A phenylalanine on a strand, near a glutamate and a valine, marked one end of the binding site on this C1q domain-containing protein from Bacillales. From there the site ran across serine-rich strands to a cluster of aspartates and a loop of alanine, valine and proline. The binder was a helical minibinder of 68 residues.

Target sequence: MRASAFRANKNTPQLYKAAVTPSVKVLFQTEQFDLANEYNPHISTFIPTENGIYEITAKVSFCPSKSKNDNSSKNKKDNCKCDYCKKTSCNCDYCKKNHSSKDKKKHSSKEYVASLSINVNGDDLDIDNEFFEKSRPIGLSVTTILQLQAGDRVQVIFSASANGEILADAPLTNFQAARFPSPM

Starting binder sequence: MTARERFERVLARAERILEDPTEENIEIALNLYFGFLRDVQRAGLATKEEYREFYKRFFRVANRAAAR

The predicted pose of the binder on its target:
Amino acid sequence: MRASAFRANKNTPQLYKAAVTPSVKVLFQTEQFDLANEYNPHISTFIPTENGIYEITAKVSFCPSKSKNDNSSKNKKDNCKCDYCKKTSCNCDYCKKNHSSKDKKKHSSKEYVASLSINVNGDDLDIDNEFFEKSRPIGLSVTTILQLQAGDRVQVIFSASANGEILADAPLTNFQAARFPSPM
Amino acid sequence: MTARERFERVLARAERILEDPTEENIEIALNLYFGFLRDVQRAGLATKEEYREFYKRFFRVANRAAAR
Repeated sequence: MRASAFRANKNTPQLYKAAVTPSVKVLFQTEQFDLANEYNPHISTFIPTENGIYEITAKVSFCPSKSKNDNSSKNKKDNCKCDYCKKTSCNCDYCKKNHSSKDKKKHSSKEYVASLSINVNGDDLDIDNEFFEKSRPIGLSVTTILQLQAGDRVQVIFSASANGEILADAPLTNFQAARFPSPM
Repeated sequence: MTARERFERVLARAERILEDPTEENIEIALNLYFGFLRDVQRAGLATKEEYREFYKRFFRVANRAAAR
């Protein structure tokens, strides 16, 4: 039986604008490996070559942004103390408000929702909905075990109630699958 | 009122708003949906399977509107 496994990563941040494209396919453009040549990085789609039972895992890291204008940081130093934002260069509401919040009101406690799904042939088969503080970056993951047919098209779909960026940090944003051994 | 009955009202209202699919109206529809999710999740009113159904149905409408 031929081994079937792949792992893909994201090489560029992906802008997300909820009102423009409410659900997006997450792009994973770089392969770490692809044992059976089943992952197409040009369309970020896993296409199994054999029928079988597959474990599929996707992880997405998302950095929400302020809704209107990044130019508002122009009036103050970009002194985000959040280690996550400094490392990833995100421009989240948490960093902007906490930079000023020692002298001002508390940062917003409003929540946002982010959803991650494993989509097979256009059908969302397993979905995770998570509520987060609007000012904080988040990680989402979905792991599912599915029976797939050869030629099925498997993609990762993201949606959120906030604008922002899907981050390209390979340990935090990746897409992978493997086929279980089958007695048949 | 059940979570499903509330969802159907939210979806119908979103569909009406999205007859004119401006960015403003898409944002209003998204806020209606996410407000519904917050309320239902805090009250524990929906099953995991119901959340999947609501997600699929709402985003089919929202994505179609945004593509126009």

All structures and outcomes described here were computed from models of the interface, and none was measured. At the start, the binder's helix 2 reached from target A18 and A19 to F131, while helix 3 lay along the aspartates, S159, P22 and S23. Each variant was made from, and compared with, the best design so far, called the parent.

## Q41D/A62S/A66S

Q41D/A62S/A66S was predicted to destabilize the complex greatly. In the parent, Q41 on helix 2 rested against target F131, and A62 and A66 on helix 3 against target P22. The variant could not be placed reliably on the target. All three replacements put more polar groups beside nonpolar rings, a plausible cost, but their separate effects were unresolved.

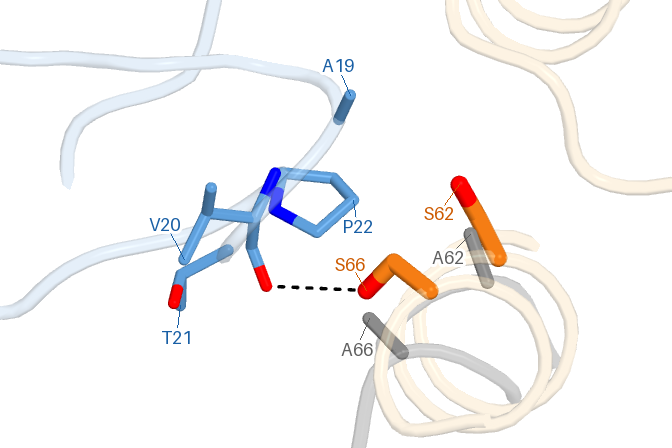
Close-up of A62S and A66S near target A19, V20, T21 and P22, with old side chains gray, new ones orange and target residues blue. Only one of the repeated predictions is pictured each time, with dashes for its possible hydrogen bonds; the text follows the consensus of the predictions, so the two can differ.

## K56R

K56R was predicted to be neutral. Like the lysine, the arginine on helix 3 touched target D124 and hydrogen-bonded to its backbone, but the salt bridge to target D123 disappeared. Elsewhere, binder R52 gained a hydrogen bond to the backbone of target L125, and binder L37 left target F131. The D123 salt bridge therefore seemed dispensable, and the parent was kept.

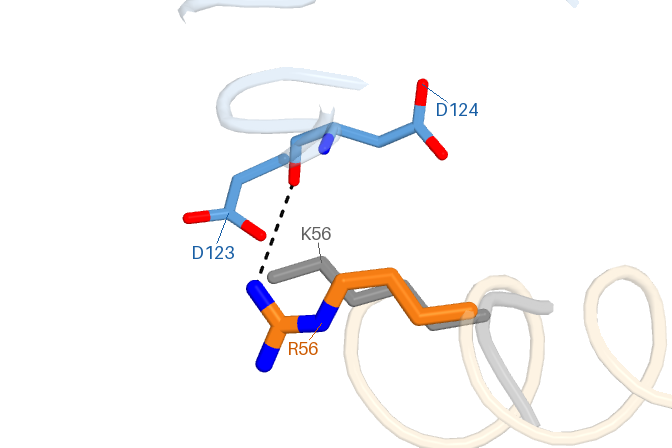
K56R beside target D123 and D124.

## L30E/F59I

Predicted affinity was far lower with L30E/F59I. Binder L30 had covered target A18, and F59 had lain against target P22 and S159. No dependable binding mode emerged for the variant. A charge against alanine's methyl group and the loss of a flat ring against proline were both possible causes.

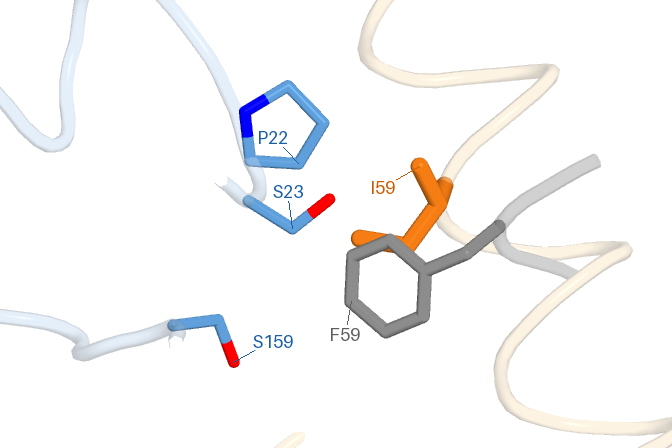
F59I with target P22, S23 and S159.

## F34Q/A66W

F34Q/A66W underperformed in silico. The ring of F34, in the middle of helix 2, had sat on target V113, A160 and S161, while A66 had met target P22. The variant's position on the target was uncertain. Glutamine may have covered the ring's patch poorly, or tryptophan may have crowded the proline.

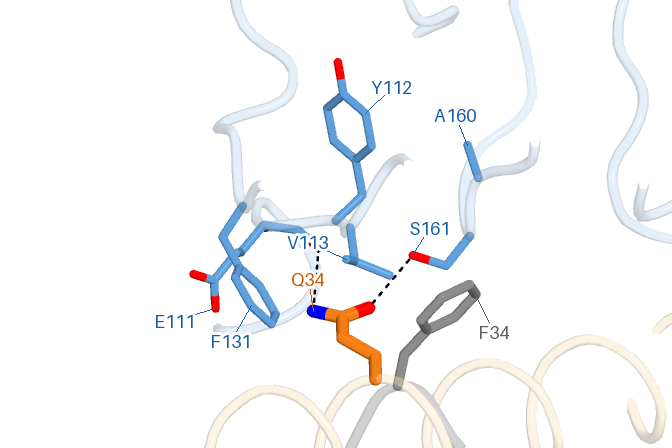
F34Q among target E111, Y112, V113, F131, A160 and S161.

## Y55F

Y55F left predicted affinity about the same. Without its hydroxyl, this helix 3 residue lost the hydrogen bond to target S159, but it stayed on target S115 and I127 and also touched D124. Binder Q41 gained a hydrogen bond to the backbone of target N129, and F59 reached target S23, while L37 and R52 slipped off target F131 and I127, respectively. The ring appeared to matter more than the hydroxyl. The parent retained Y55.

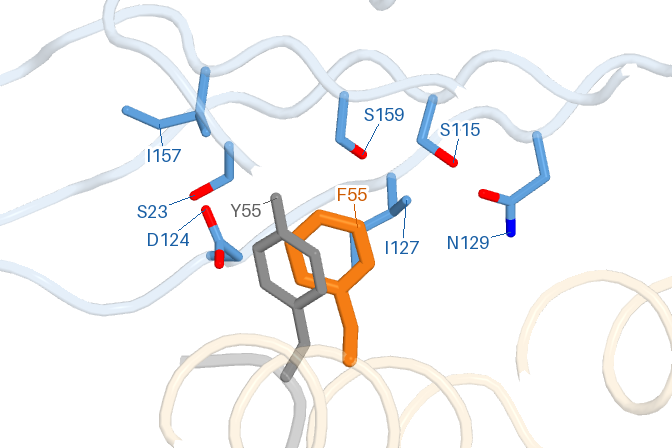
Y55F with target S23, S115, D124, I127, N129, I157 and S159.

## I26W

I26W was expected to hurt badly. The isoleucine, early in helix 2, had rested on target A19, and with tryptophan the modelled complex was unreliable. The much larger indole probably did not fit against this part of the target's loop.

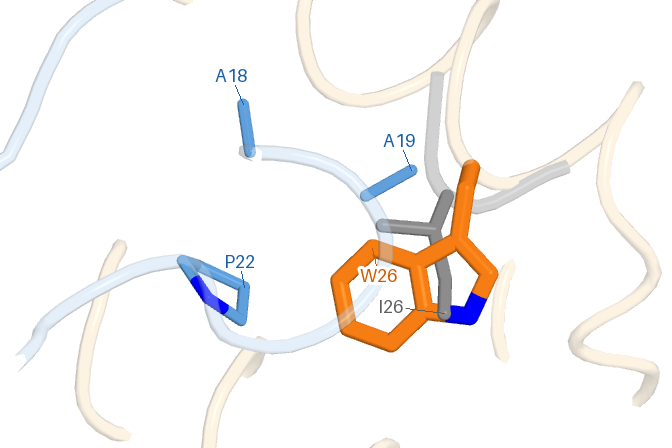
I26W laid onto the parent's pose, near target A18, A19 and P22.

## E27R/R52K/N63P

E27R/R52K/N63P was predicted to be strongly deleterious. Binder E27 had only grazed target A19, whereas R52 had formed a salt bridge with target D126 and leaned on I127. Binder N63 had hydrogen-bonded to target S23, including its backbone. The variant had no trustworthy placement. Proline cannot donate those bonds and tends to disrupt a helix, making it a likely culprit, though it was not tested alone.

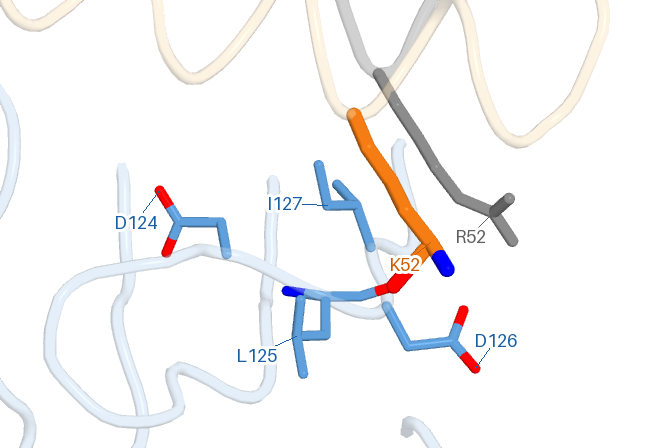
R52K beside target D124, L125, D126 and I127.

## E23P

E23P was expected neither to help nor to hurt. The glutamate had lain against target A19, which the proline scarcely reached, and binder R52 gained a hydrogen bond to the backbone of target L125. Proline is often tolerated at the start of a helix, as here on helix 2, and the weakened contact seemed to count for little. The replacement was not carried forward.

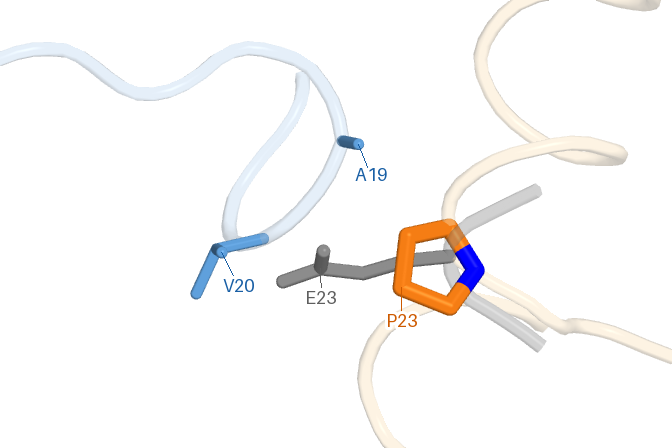
E23P next to target A19 and V20.

## F34N

With F34N, predicted affinity fell sharply. The phenylalanine had covered target V113, A160 and S161, and the asparagine variant found no convincing binding mode. This single replacement suggested that a short polar amide could not stand in for the ring on that largely nonpolar patch, consistent with the earlier variant carrying glutamine.

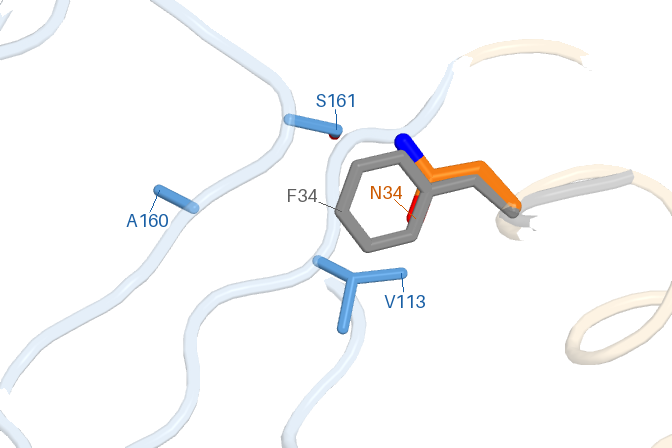
F34N laid onto the parent's pose, with target V113, A160 and S161.

## I28R/F34Y

I28R/F34Y outperformed the parent in silico. Binder position 28 had no lasting target contact with either side chain. Y34 kept the ring's contacts with target V113, A160 and S161 and added a hydrogen bond to S159. Binder F59 reached target S23, although L37 and Q41 left target F131 and R52 left target I127.

Tyrosine offered a polar group without giving up the ring, which may explain the gain, but a contribution from R28 could not be excluded. This variant became the parent.

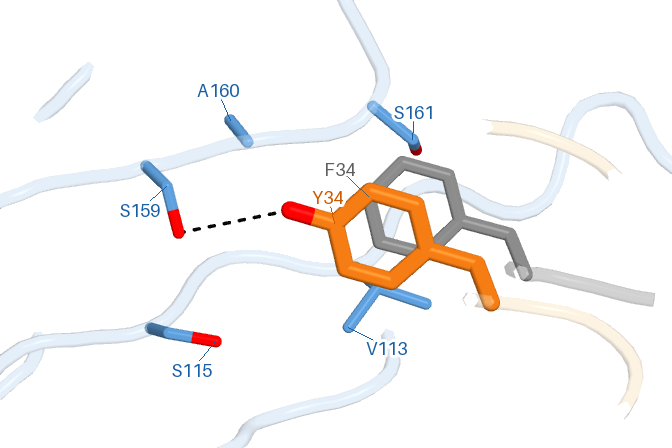
F34Y with target V113, S115, S159, A160 and S161.

## Y55Q/A62Y

A large destabilization of the complex was predicted for Y55Q/A62Y. In the current parent, Y55 lay against target D124 and A62 against target P22. The variant's docking was too uncertain to assign contacts. Glutamine removed the ring that the neutral Y55F had preserved, while tyrosine added bulk beside the proline, and either could have been responsible.

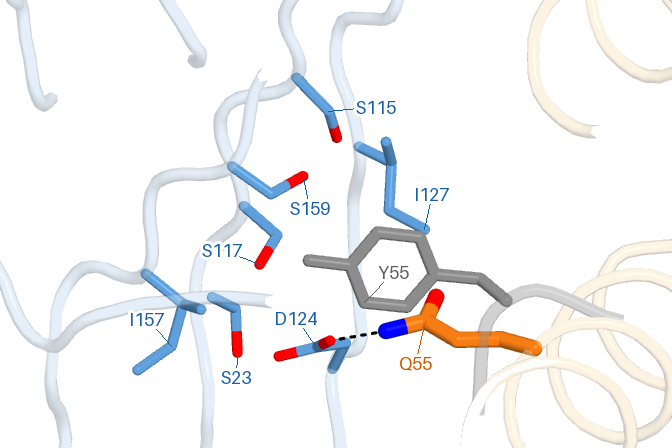
Y55Q among target S23, S115, S117, D124, I127, I157 and S159.

## Q41M

Q41M was predicted to stabilize the complex greatly. The glutamine on helix 2 no longer held a consistent target contact, but methionine settled against target N129 and F131. Its neighbor R42 gained a salt bridge with target E111 and a contact with F131, and binder R52 returned to target I127.

Methionine's flexible, nonpolar side chain suits an aromatic surface, and it may also have helped seat this end of the helix so that R42 could engage. Q41M was carried forward.

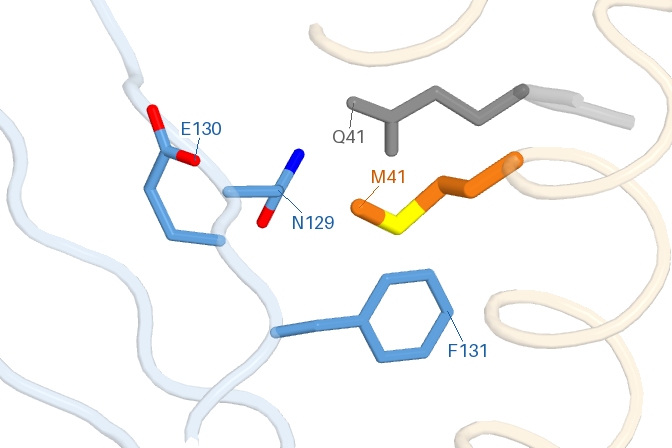
Q41M against target N129, E130 and F131.

## R42H

R42H underperformed by a wide margin in silico. The arginine had paired with target E111 and lain against F131, whereas histidine hardly reached either. Binder R38 took up a salt bridge with E111, which was evidently not enough to compensate. Position 42 seemed to need both the length and the charge of arginine to serve the two target residues at once.

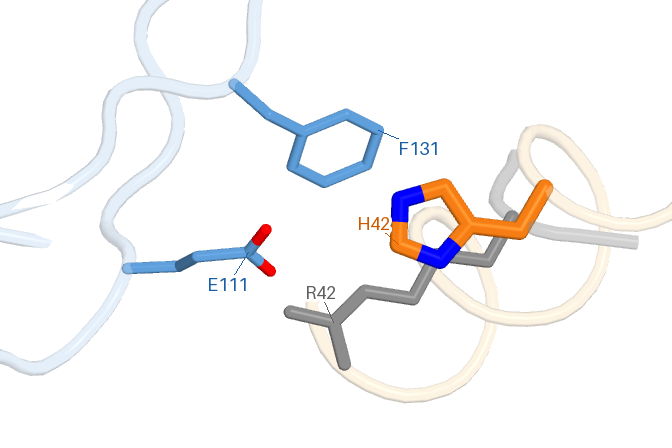
R42H near target E111 and F131.

## R13E/R38A/K56F

R13E/R38A/K56F was predicted to be beneficial. Position 13, on helix 1, stayed clear of the target, and A38 touched target F131 as the arginine had. F56 rested on target D123, giving up the lysine's salt bridge there and its contact with D124. Binder M41 reached target V113, and the Y34 hydrogen bond to target S159, absent from the immediate parent's model, reappeared. Binder R52 traded its contact with target I127 for a hydrogen bond to the D124 backbone.

The smaller residue at 38 may have let helix 2 settle closer, but no replacement could be credited individually. All three passed into the new parent.

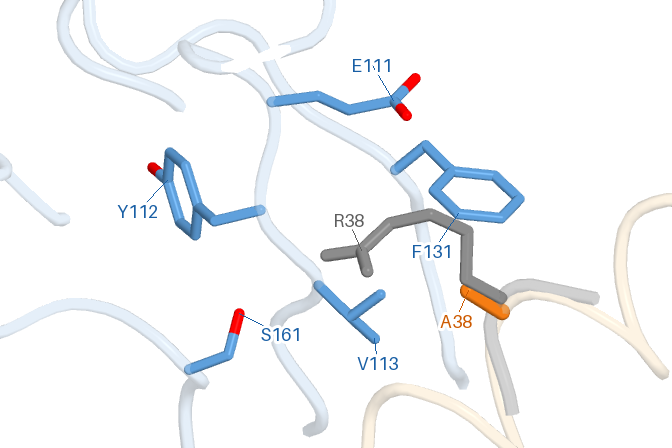
R38A with target E111, Y112, V113, F131 and S161.

## L30I/R42L/R52E

L30I/R42L/R52E was expected to hurt severely. In the parent, L30 touched target A18, and R42 engaged target E111 and F131. Binder R52 lay along target D124 and L125, hydrogen-bonding to the D124 backbone. No credible complex was obtained for the variant. Losing the E111 salt bridge and bringing a negative charge to the aspartates were both likely costs, while the effect of isoleucine was unknown.

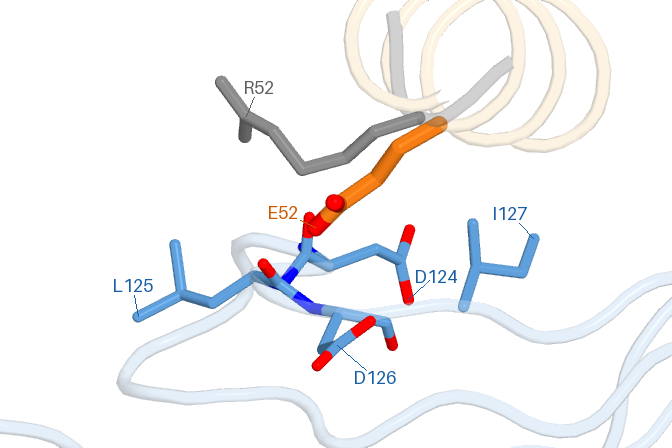
R52E laid onto the parent's pose, beside target D124, L125, D126 and I127.

## I26V/L30K/R52D

Predicted affinity was much lower for I26V/L30K/R52D. Binder I26 and L30 had covered target A19 and A18, and R52 had bonded to the backbone of target D124. The model gave no reliable arrangement for the variant. Valine shortened one nonpolar contact, lysine brought charge to the other, and aspartate probably repelled the target's acidic strand, so the blame could not be divided.

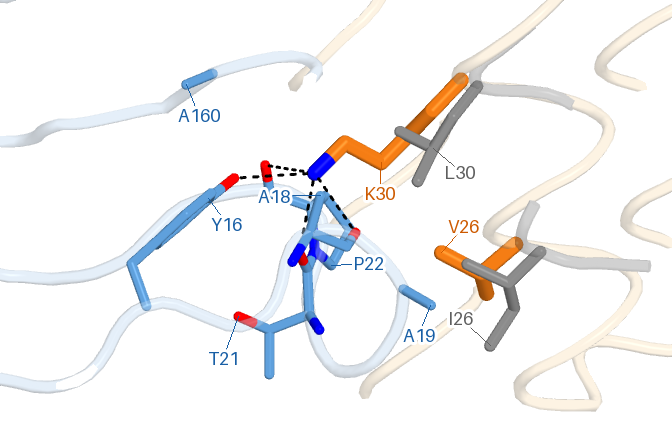
I26V and L30K near target Y16, A18, A19, T21, P22 and A160.

## I26P/A38E

I26P/A38E was predicted to be highly deleterious. Binder I26 had met target A19 and A38 had met target F131, but the variant's binding mode remained unresolved. Proline may have distorted helix 2, and glutamate would have placed a negative charge beside F131 and near target E111. The parent was retained.

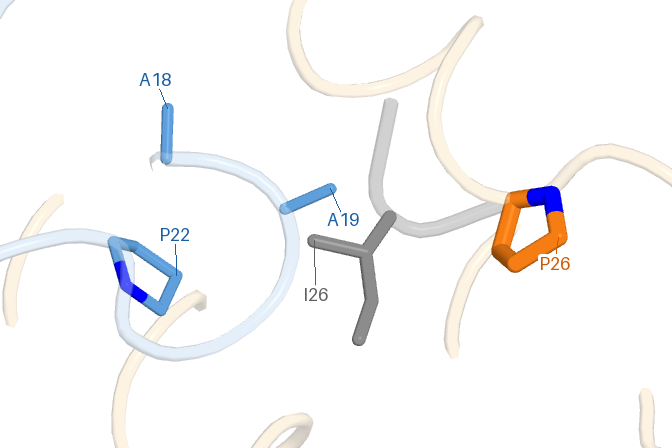
I26P laid onto the parent's pose, with target A18, A19 and P22.

## The best design and the site's preferences

The best design carried R13E/I28R/F34Y/R38A/Q41M/K56F. It far outperformed the starting binder in silico, and its interface was predicted with confidence.

Final binder sequence: MTARERFERVLAEAERILEDPTEENIERALNLYYGFLADVMRAGLATKEEYREFYFRFFRVANRAAAR

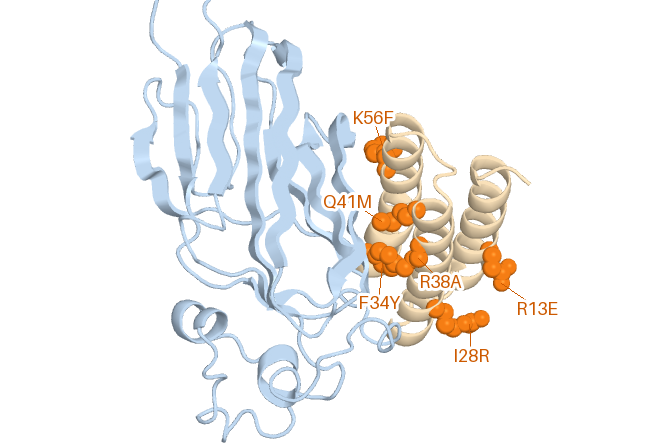
The whole final complex, with the target pale blue, the binder pale orange and side chains that differ from the start as orange spheres.

On helix 2, the predictions favored methionine at 41 against target V113, N129, E130 and F131, with arginine at 42 spanning F131 and E111. Alanine sufficed at 38. Position 34 called for an aromatic ring over target V113, A160 and S161, with tyrosine adding hydrogen bonds to S159 and the A160 backbone. Medium-sized aliphatic residues at 26 and 30 suited target A19 and A18.

On helix 3, the favored design held rings at 55, over target S115, D124, I127 and S159, and at 59, over P22, S23 and S159. Alanines at 62 and 66 met target P22, and N63 hydrogen-bonded to target S23. Positive residues faced the acidic strand, with K48 pairing with target D126 and R52 bonding to the D124 backbone. Neither a charge at 56 nor the hydroxyl at 55 appeared essential.

The predictions argued most directly against tryptophan at 26, asparagine at 34 and histidine at 42. On evidence from combined replacements only, they also disfavored charge at 30, acidic residues at 38, 41 or 52, loss of the rings at 55 or 59, polar or bulky residues at 62 and 66, and proline at 26 or 63.